The target is the ribosomal RNA methyltransferase RrmJ/FtsJ from an unclassified Desulfotomaculum, possibly a single domain of it. This enzyme family methylates ribosomal RNA.

Target sequence: MINIFLDDLREPPEDFVLVKTVEECIEKLKNNQVDILSLDYDLGNGQLTGYDLVKWLVSNHLYPNVIILHSMSRSGRESMLALLEANKPGRVRVLNRGRVY

The binder is a nanobody, a single antibody domain that reaches its target mainly through three loops, CDR1, CDR2 and CDR3.

Starting binder sequence: DVQLVESGGGLVQPGGSLRLSCAASGDVNEDSVLGWYRQAPGKQRELVATIYRTVYKEYADSVKGRFTISRDNAKNTVYLQMNSLRPEDTAVYYCNAEVMITSSRFQPYWGQGTLVTVSS

Backbone model:
Amino acid sequence: MINIFLDDLREPPEDFVLVKTVEECIEKLKNNQVDILSLDYDLGNGQLTGYDLVKWLVSNHLYPNVIILHSMSRSGRESMLALLEANKPGRVRVLNRGRVY
Amino acid sequence: DVQLVESGGGLVQPGGSLRLSCAASGDVNEDSVLGWYRQAPGKQRELVATIYRTVYKEYADSVKGRFTISRDNAKNTVYLQMNSLRPEDTAVYYCNAEVMITSSRFQPYWGQGTLVTVSS
């Protein structure tokens, strides 16, 4: 299994594979078993967002074991969380990092 | 049903090192988020570091490169290695556990705190 960090600016945690776009993230999800997927919302001008990635997960029924919402955008995290909670299997754990006070 | 016991605080000179430990008991497991927060006199409690499992680590900007969080799941213990300590690191350090109650919700628990004083 691999861990994926989707972010266009930040360095990944140790033992995470960095992807910078939704398209790169989808490629990794299709070709690997994924344990932890950590998502930013805003991926730069002209790019699909972390929300678009979550829509893809829902539409394709391809979930990692754990999803971390690491974006600093409160509205972005809340929209991704709401979509995940409405659709994900119970086995999929979601960590909402909106507890950063 | 969750108890967190911190140790390792003390008095240290600037540039020195300390290692904090927090022994967790009860319903803390590998899916729990463990962390360290600190509160200086007259200030609000602030995040220092968190760890999920053994690999997903987050640090406050003020401590990056100087502090390292780690955990030992067999001992149910989280550590904070604090290097290159500065007077502004003086605070009571609190252990925190976020215990999963649903697949997307967590219950927080706090230790009693351990004092770290960085002074000449």

Residues are numbered sequentially along each chain, not by an antibody scheme. Every structure and every effect described here is computed; nothing has been measured at the bench.

In the starting model, all three loops of the binder touch the target. In CDR1, D31 forms a salt bridge with the target's R93. In CDR2, Y52 lies against target residues I36, V66 and L95, while Y56 covers P13, F16 and I68 and hydrogen-bonds to S38. Nearby, T50 hydrogen-bonds to R97 and E58 pairs with the same arginine. In CDR3, E98 forms a salt bridge with R99, M100 rests on R93, F106 covers L95, and S103 and S104 hydrogen-bond to K88 and E85. The target thus offers greasy strand residues beside a cluster of arginines. Each round tries one or more mutations on the best design so far, the baseline.

Let's talk about Y52A. It is predicted to hurt binding to the target, and by a large margin. Y52 sits in the binder's CDR2, with its ring against the target's I36, V66 and L95. The model finds no reliable placement for A52. Alanine is probably too small to cover that greasy surface. The baseline stays as it was.

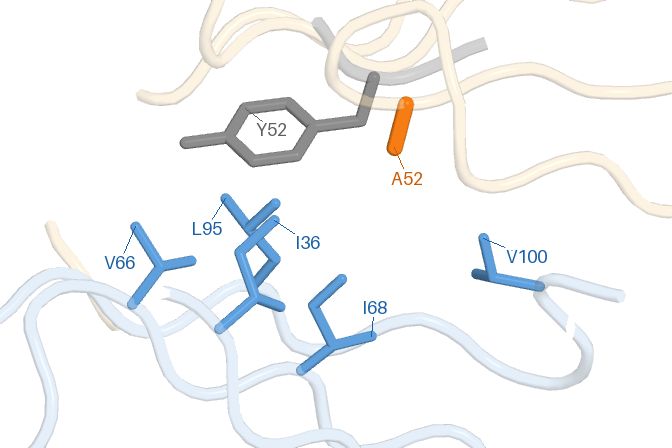
Y52A in close-up, with the old side chain in gray, the new one in orange and target residues I36, V66, I68, L95 and V100 in blue. Each close-up shows one of several predicted models, with close polar atoms joined by dashes; the text counts only contacts that most of the models share.

A note beside F106Y would read: probably a neutral change. F106, in the binder's CDR3, covers the target's L95, and Y106 does the same. Tyrosine keeps the aromatic ring and adds a hydroxyl, so the likeness is plausible. Elsewhere, the binder's E98 loses its salt bridge with R99 and S103 no longer rests on R93, losses that the predicted tie doesn't reflect. The baseline keeps F106.

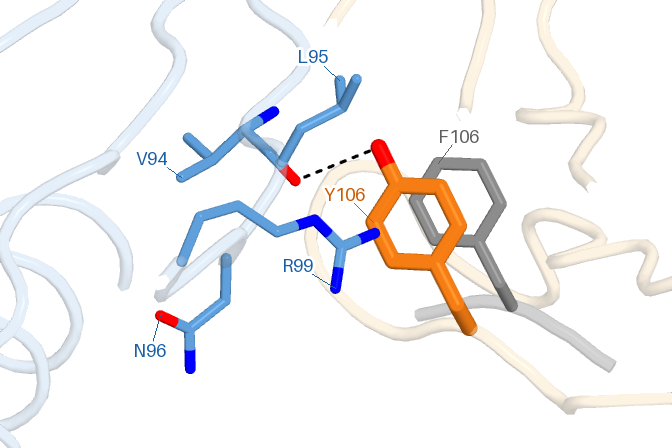
F106Y in close-up, near target residues V94, L95, N96 and R99.

S103E in the binder, when compared with the baseline, is predicted to produce looser binding. S103 is a CDR3 residue that hydrogen-bonds to the target's K88, touches R93 and pairs backbone to backbone with V94. E103 gains a salt bridge with K88, but it sits near E85, another negative charge, and the contacts with R93 and V94 disappear. The new attraction probably doesn't repay the repulsion and the lost contacts. The baseline is unchanged.

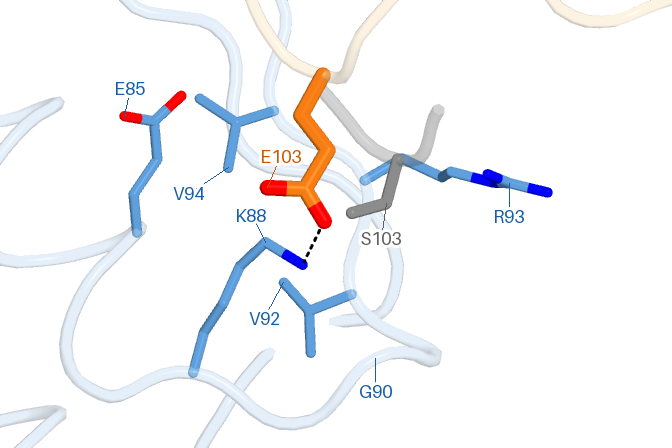
S103E in close-up, with target residues E85, K88, G90, V92, R93 and V94.

Under S103Y, the interface with the target is expected to become much weaker. The baseline serine has the same three links as before, to K88, R93 and V94. Y103 replaces them all with packing against the target's G90. A likely reason is bulk, since a large ring may not fit where a small serine does. S103 stays in the baseline.

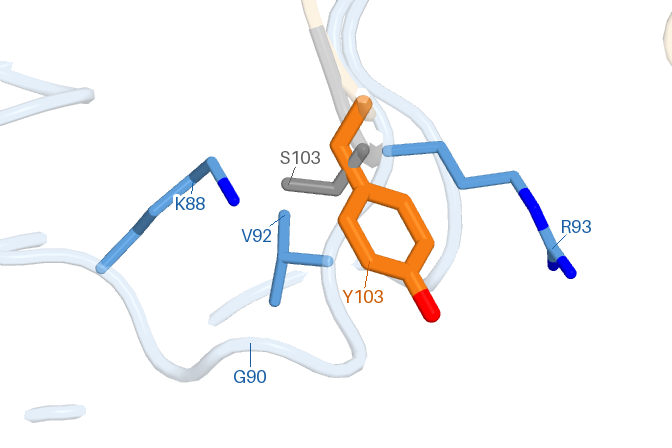
S103Y in close-up, with target residues K88, G90, V92 and R93.

Let's talk about T50Q/S103F. The pair is predicted to hurt binding to the target badly. In the baseline, the binder's T50 in CDR2 hydrogen-bonds to the target's R97, and S103 keeps its links to K88, R93 and V94. Neither Q50 nor F103 is placed with any confidence. Phenylalanine is both bulky and unable to hydrogen-bond through its side chain, which may contribute, but the two mutations came together and their effects can't be separated. Neither is kept.

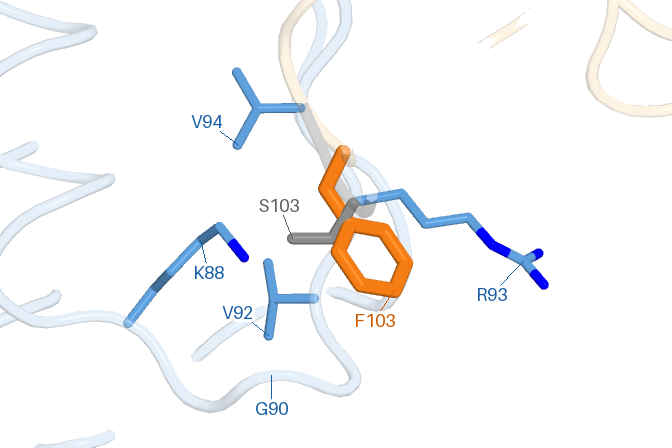
S103F in close-up, with target residues K88, G90, V92, R93 and V94.

A note beside V33F would read: probably a better binder. V33, in the binder's CDR1, only grazes the target's L95 and R97, whereas F33 packs against both. The larger aromatic side chain plausibly covers more of the surface. Around it, Y52 reaches I68, M100 reaches L95 and S103 hydrogen-bonds to E85, though the salt bridges from R53 to D35 and from E98 to R99 are lost, as is D31's packing on R93. F33 is carried forward into the baseline.

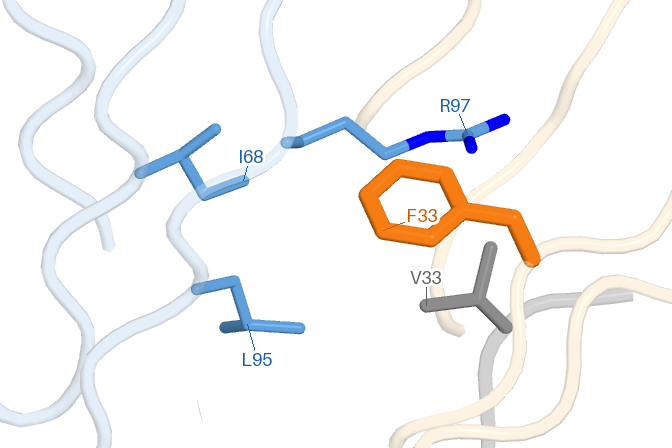
V33F in close-up, with target residues I68, L95 and R97.

E58F in the binder, when compared with the baseline, is predicted to produce tighter binding. E58 sits in CDR2. Its salt bridge with R97 in the starting model is absent from the current baseline, where it has only slight contact with the target's R99 and Y101. F58 instead packs against P13 and V100. An uncharged aromatic ring probably suits these nonpolar neighbors better than a carboxylate does. The baseline now carries F58 as well as F33.

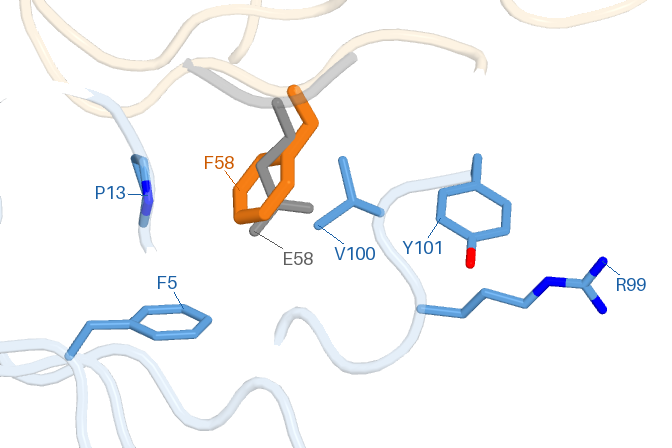
E58F in close-up, with target residues F5, P13, R99, V100 and Y101.

Under F33L/Y52F, the interface with the target is expected to become much weaker. In CDR1, F33 packs against the target's L95 and R97, while L33 only skims R97. In CDR2, F52 keeps Y52's contacts with I36, V66 and L95 but drops I68. Leucine's smaller, non-aromatic side chain may cover less, but with both residues changed at once, the predicted loss can't be assigned to either. The baseline retains F33 and Y52.

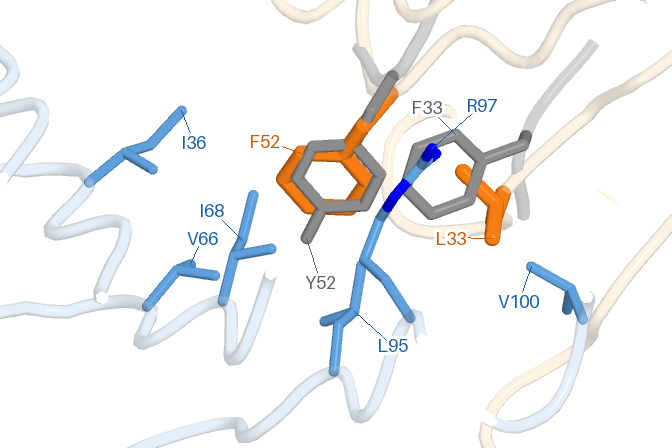
F33L and Y52F in close-up, with target residues I36, V66, I68, L95, R97 and V100.

Let's talk about P108D. It is predicted to hurt binding to the target. P108 lies in the binder's CDR3 and has no steady contact with the target, and neither does D108. The one recorded gain is a salt bridge from the binder's E98 to R97, which would seem favorable. The contacts therefore don't explain the result. P108 stays.

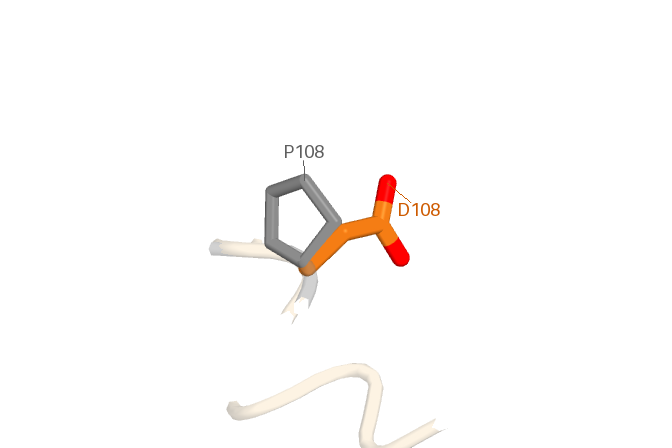
P108D in close-up, with no target residue near enough to be drawn.

A note beside Y56D would read: probably a much worse binder. In the baseline, the binder's Y56 in CDR2 packs against the target's F5, P13, F16, S38 and I68 and hydrogen-bonds to S38. The model gives D56 no dependable position. A small, charged side chain is likely a poor substitute for a ring among such greasy residues. Y56 stays in the baseline.

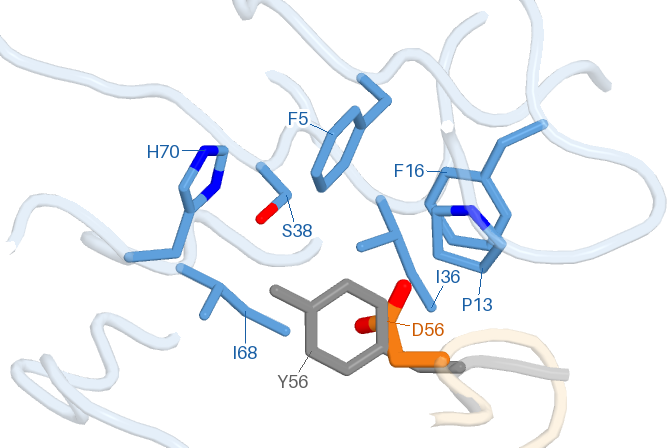
Y56D in close-up, laid onto the earlier design's pose, with target residues F5, P13, F16, I36, S38, I68 and H70.

M100Y/R105K in the binder, when compared with the baseline, is predicted to produce tighter binding. Both residues are in CDR3. M100 packs only against the target's L95; Y100 keeps that contact, packs against R97 and hydrogen-bonds to it. Neither R105 nor K105 touches the target steadily. The binder's E98 also gains salt bridges with R97 and R99. Tyrosine's mix of ring and hydroxyl plausibly helps beside an arginine, though the pairing leaves the credit formally unassigned. Both mutations join F33 and F58 in the baseline.

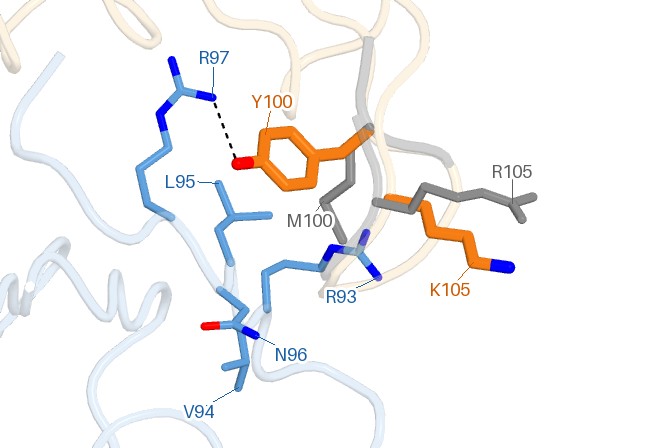
M100Y and R105K in close-up, with target residues R93, V94, L95, N96 and R97.

Under S103W, the interface with the target is expected to become much weaker. In the current baseline, the binder's S103 hydrogen-bonds through its side chain to E85 and to the backbone of V94, and pairs backbone to backbone with N96. W103 only packs against E85. E98's salt bridges with R97 and R99 go too, although S104 picks up contacts with L81, V94 and N96. As with tyrosine here, excess bulk is a likely cause. The baseline keeps S103.

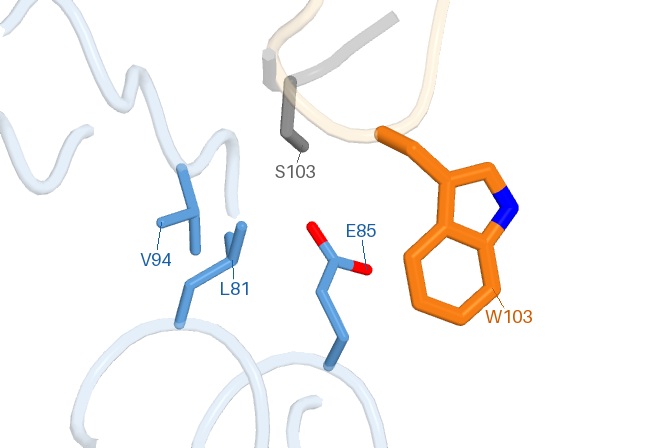
S103W in close-up, with target residues L81, E85 and V94.

Let's talk about F58L. It is predicted to hurt binding to the target. The baseline's F58, in CDR2, packs against the target's V100 and Y101. L58 makes only slight contact with P13 and Y101, and the binder's Y100 loses both its hydrogen bond to R97 and its packing there. Greasiness alone seems not to be enough; the aromatic ring probably covers this patch better. F58 remains.

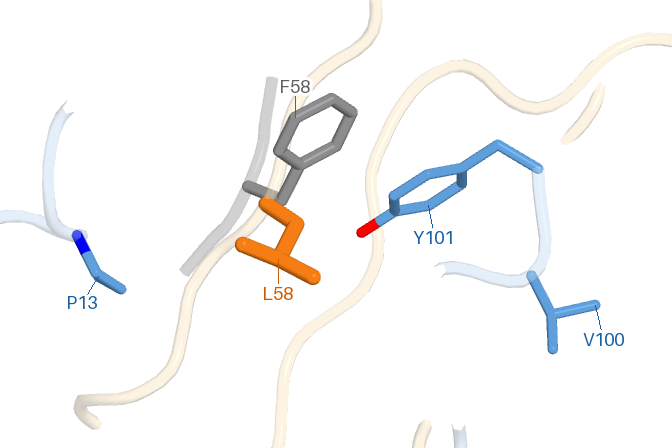
F58L in close-up, with target residues P13, V100 and Y101.

A note beside F58E/S103V would read: probably a much worse binder. E58 trades packing against the target's V100 and Y101 for a salt bridge with R97. V103 packs against L81, E85 and V94 and keeps the backbone pairing with N96, but gives up the serine's side-chain hydrogen bonds, which valine can't make. The binder's Y56 also loses its contacts with S38. Either mutation might be responsible, or both. The baseline is unchanged.

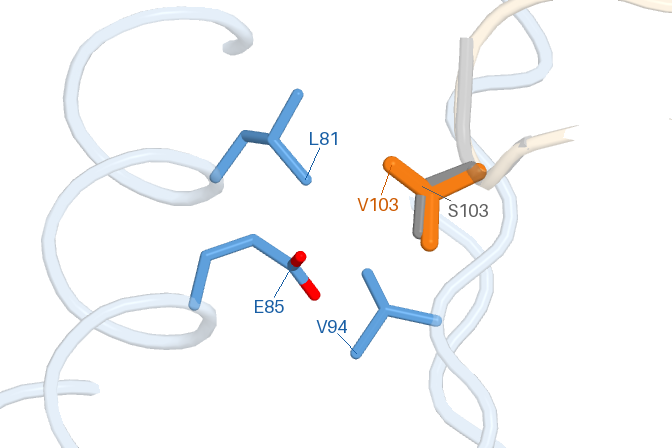
S103V in close-up, with target residues L81, E85 and V94.

F33W/Y56W in the binder, when compared with the baseline, is predicted to produce much looser binding. W33 in CDR1 keeps F33's packing on the target's R97 and adds I68. W56 in CDR2 still packs against P13, F16 and I68 and hydrogen-bonds to S38, but it loses F5 and the hydrogen bond to the backbone of V100. Tryptophan's extra size may disturb a fitted surface, yet the pair doesn't show which site matters more. Neither is kept.

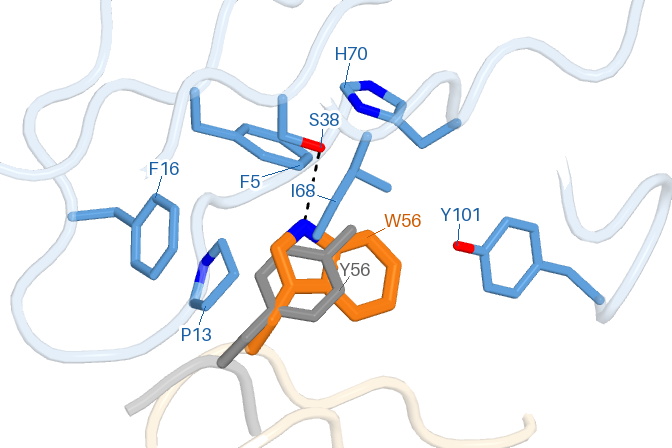
Y56W in close-up, with target residues F5, P13, F16, S38, I68, H70 and Y101.

Under F58G/Y100L, the interface with the target is expected to become much weaker. G58, with no side chain to pack, barely meets the target's Y101. In CDR3, L100 still packs against L95 but loses the packing and hydrogen bond that Y100 makes with R97; leucine has no polar group to replace that bond. Both changes remove contacts, so the loss can't be divided between them. The baseline keeps F58 and Y100.

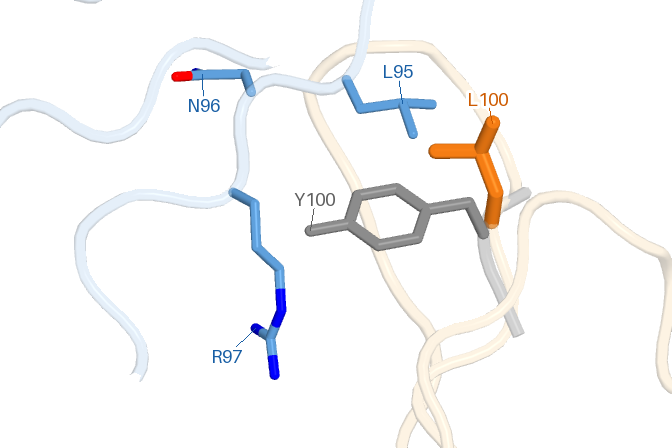
Y100L in close-up, with target residues L95, N96 and R97.

Let's talk about Y56F. It is predicted to hurt binding to the target. The baseline's Y56 packs against the target's F5, P13, F16, S38 and I68, and hydrogen-bonds to S38 and to the backbone of V100. F56 keeps the packing on P13, F16 and I68 but makes neither hydrogen bond. Since the ring is retained and only the hydroxyl is removed, the lost polar contacts are a likely reason. Y56 stays.

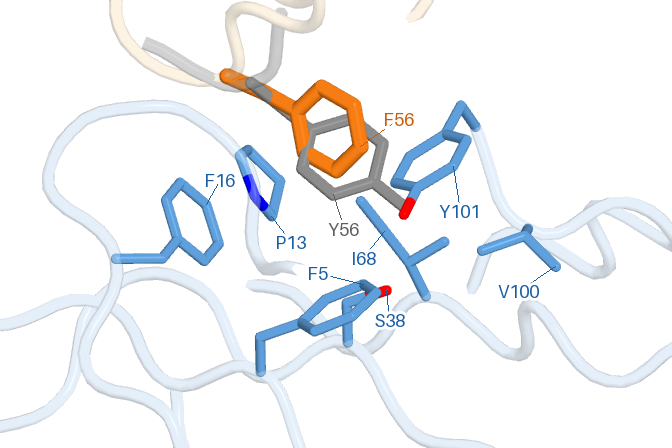
Y56F in close-up, with target residues F5, P13, F16, S38, I68, V100 and Y101.

A note beside F58M/S103H would read: probably a much worse binder. M58 packs against the target's P13 and V100 but not Y101, while H103 only brushes E85 and loses all of the serine's hydrogen bonds. E98's salt bridges with R97 and R99 vanish as well. Histidine's larger ring may fit poorly where serine sits, but the paired mutations leave the cause open. The baseline stands.

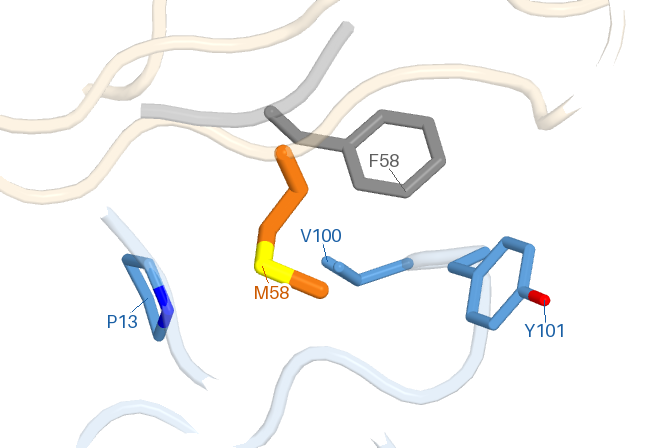
F58M in close-up, with target residues P13, V100 and Y101.

The best design overall is therefore the baseline carrying V33F, E58F, M100Y and R105K, predicted to bind far better than the starting design.

Final binder sequence: DVQLVESGGGLVQPGGSLRLSCAASGDVNEDSFLGWYRQAPGKQRELVATIYRTVYKFYADSVKGRFTISRDNAKNTVYLQMNSLRPEDTAVYYCNAEVYITSSKFQPYWGQGTLVTVSS

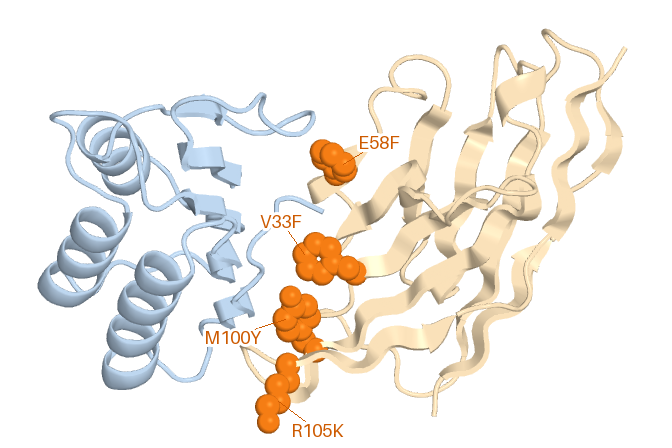
The whole final complex, with the target in pale blue, the binder in pale orange and the side chains that differ from the start as orange spheres.

What does this target want from a binder? The predictions favor aromatic side chains over its greasy surface, with polar groups where they can also hydrogen-bond. At position 52, a tyrosine covers I36, V66, I68 and L95, and shrinking it to alanine is predicted to be very costly. At 56, a tyrosine is favored for both its ring and its hydroxyl: phenylalanine is predicted to be worse and aspartate much worse, while tryptophan was tried only alongside another change.

At 58, phenylalanine is favored beside V100 and Y101. It is predicted to beat both glutamate and leucine in single changes; glycine and methionine appeared only in losing pairs. At 33, phenylalanine is predicted to improve on valine, but leucine and tryptophan were never tested there alone. At 100, tyrosine looks promising for reaching both L95 and R97, though it arrived together with R105K. At 106, phenylalanine and tyrosine look interchangeable.

Position 103 calls for a small, polar serine. Glutamate, tyrosine and tryptophan are each predicted to be worse there on their own, and the pairs that put phenylalanine, valine or histidine there also lose. The binder's acids are best placed by the arginines, as D31 is by R93 and E98 by R97 and R99, though neither acid was itself mutated. The predictions advise against bulk at 103, a negative charge near E85 or in the greasy pocket around 56, and small side chains at 52. They also favor leaving P108 alone, even though the contacts don't say why.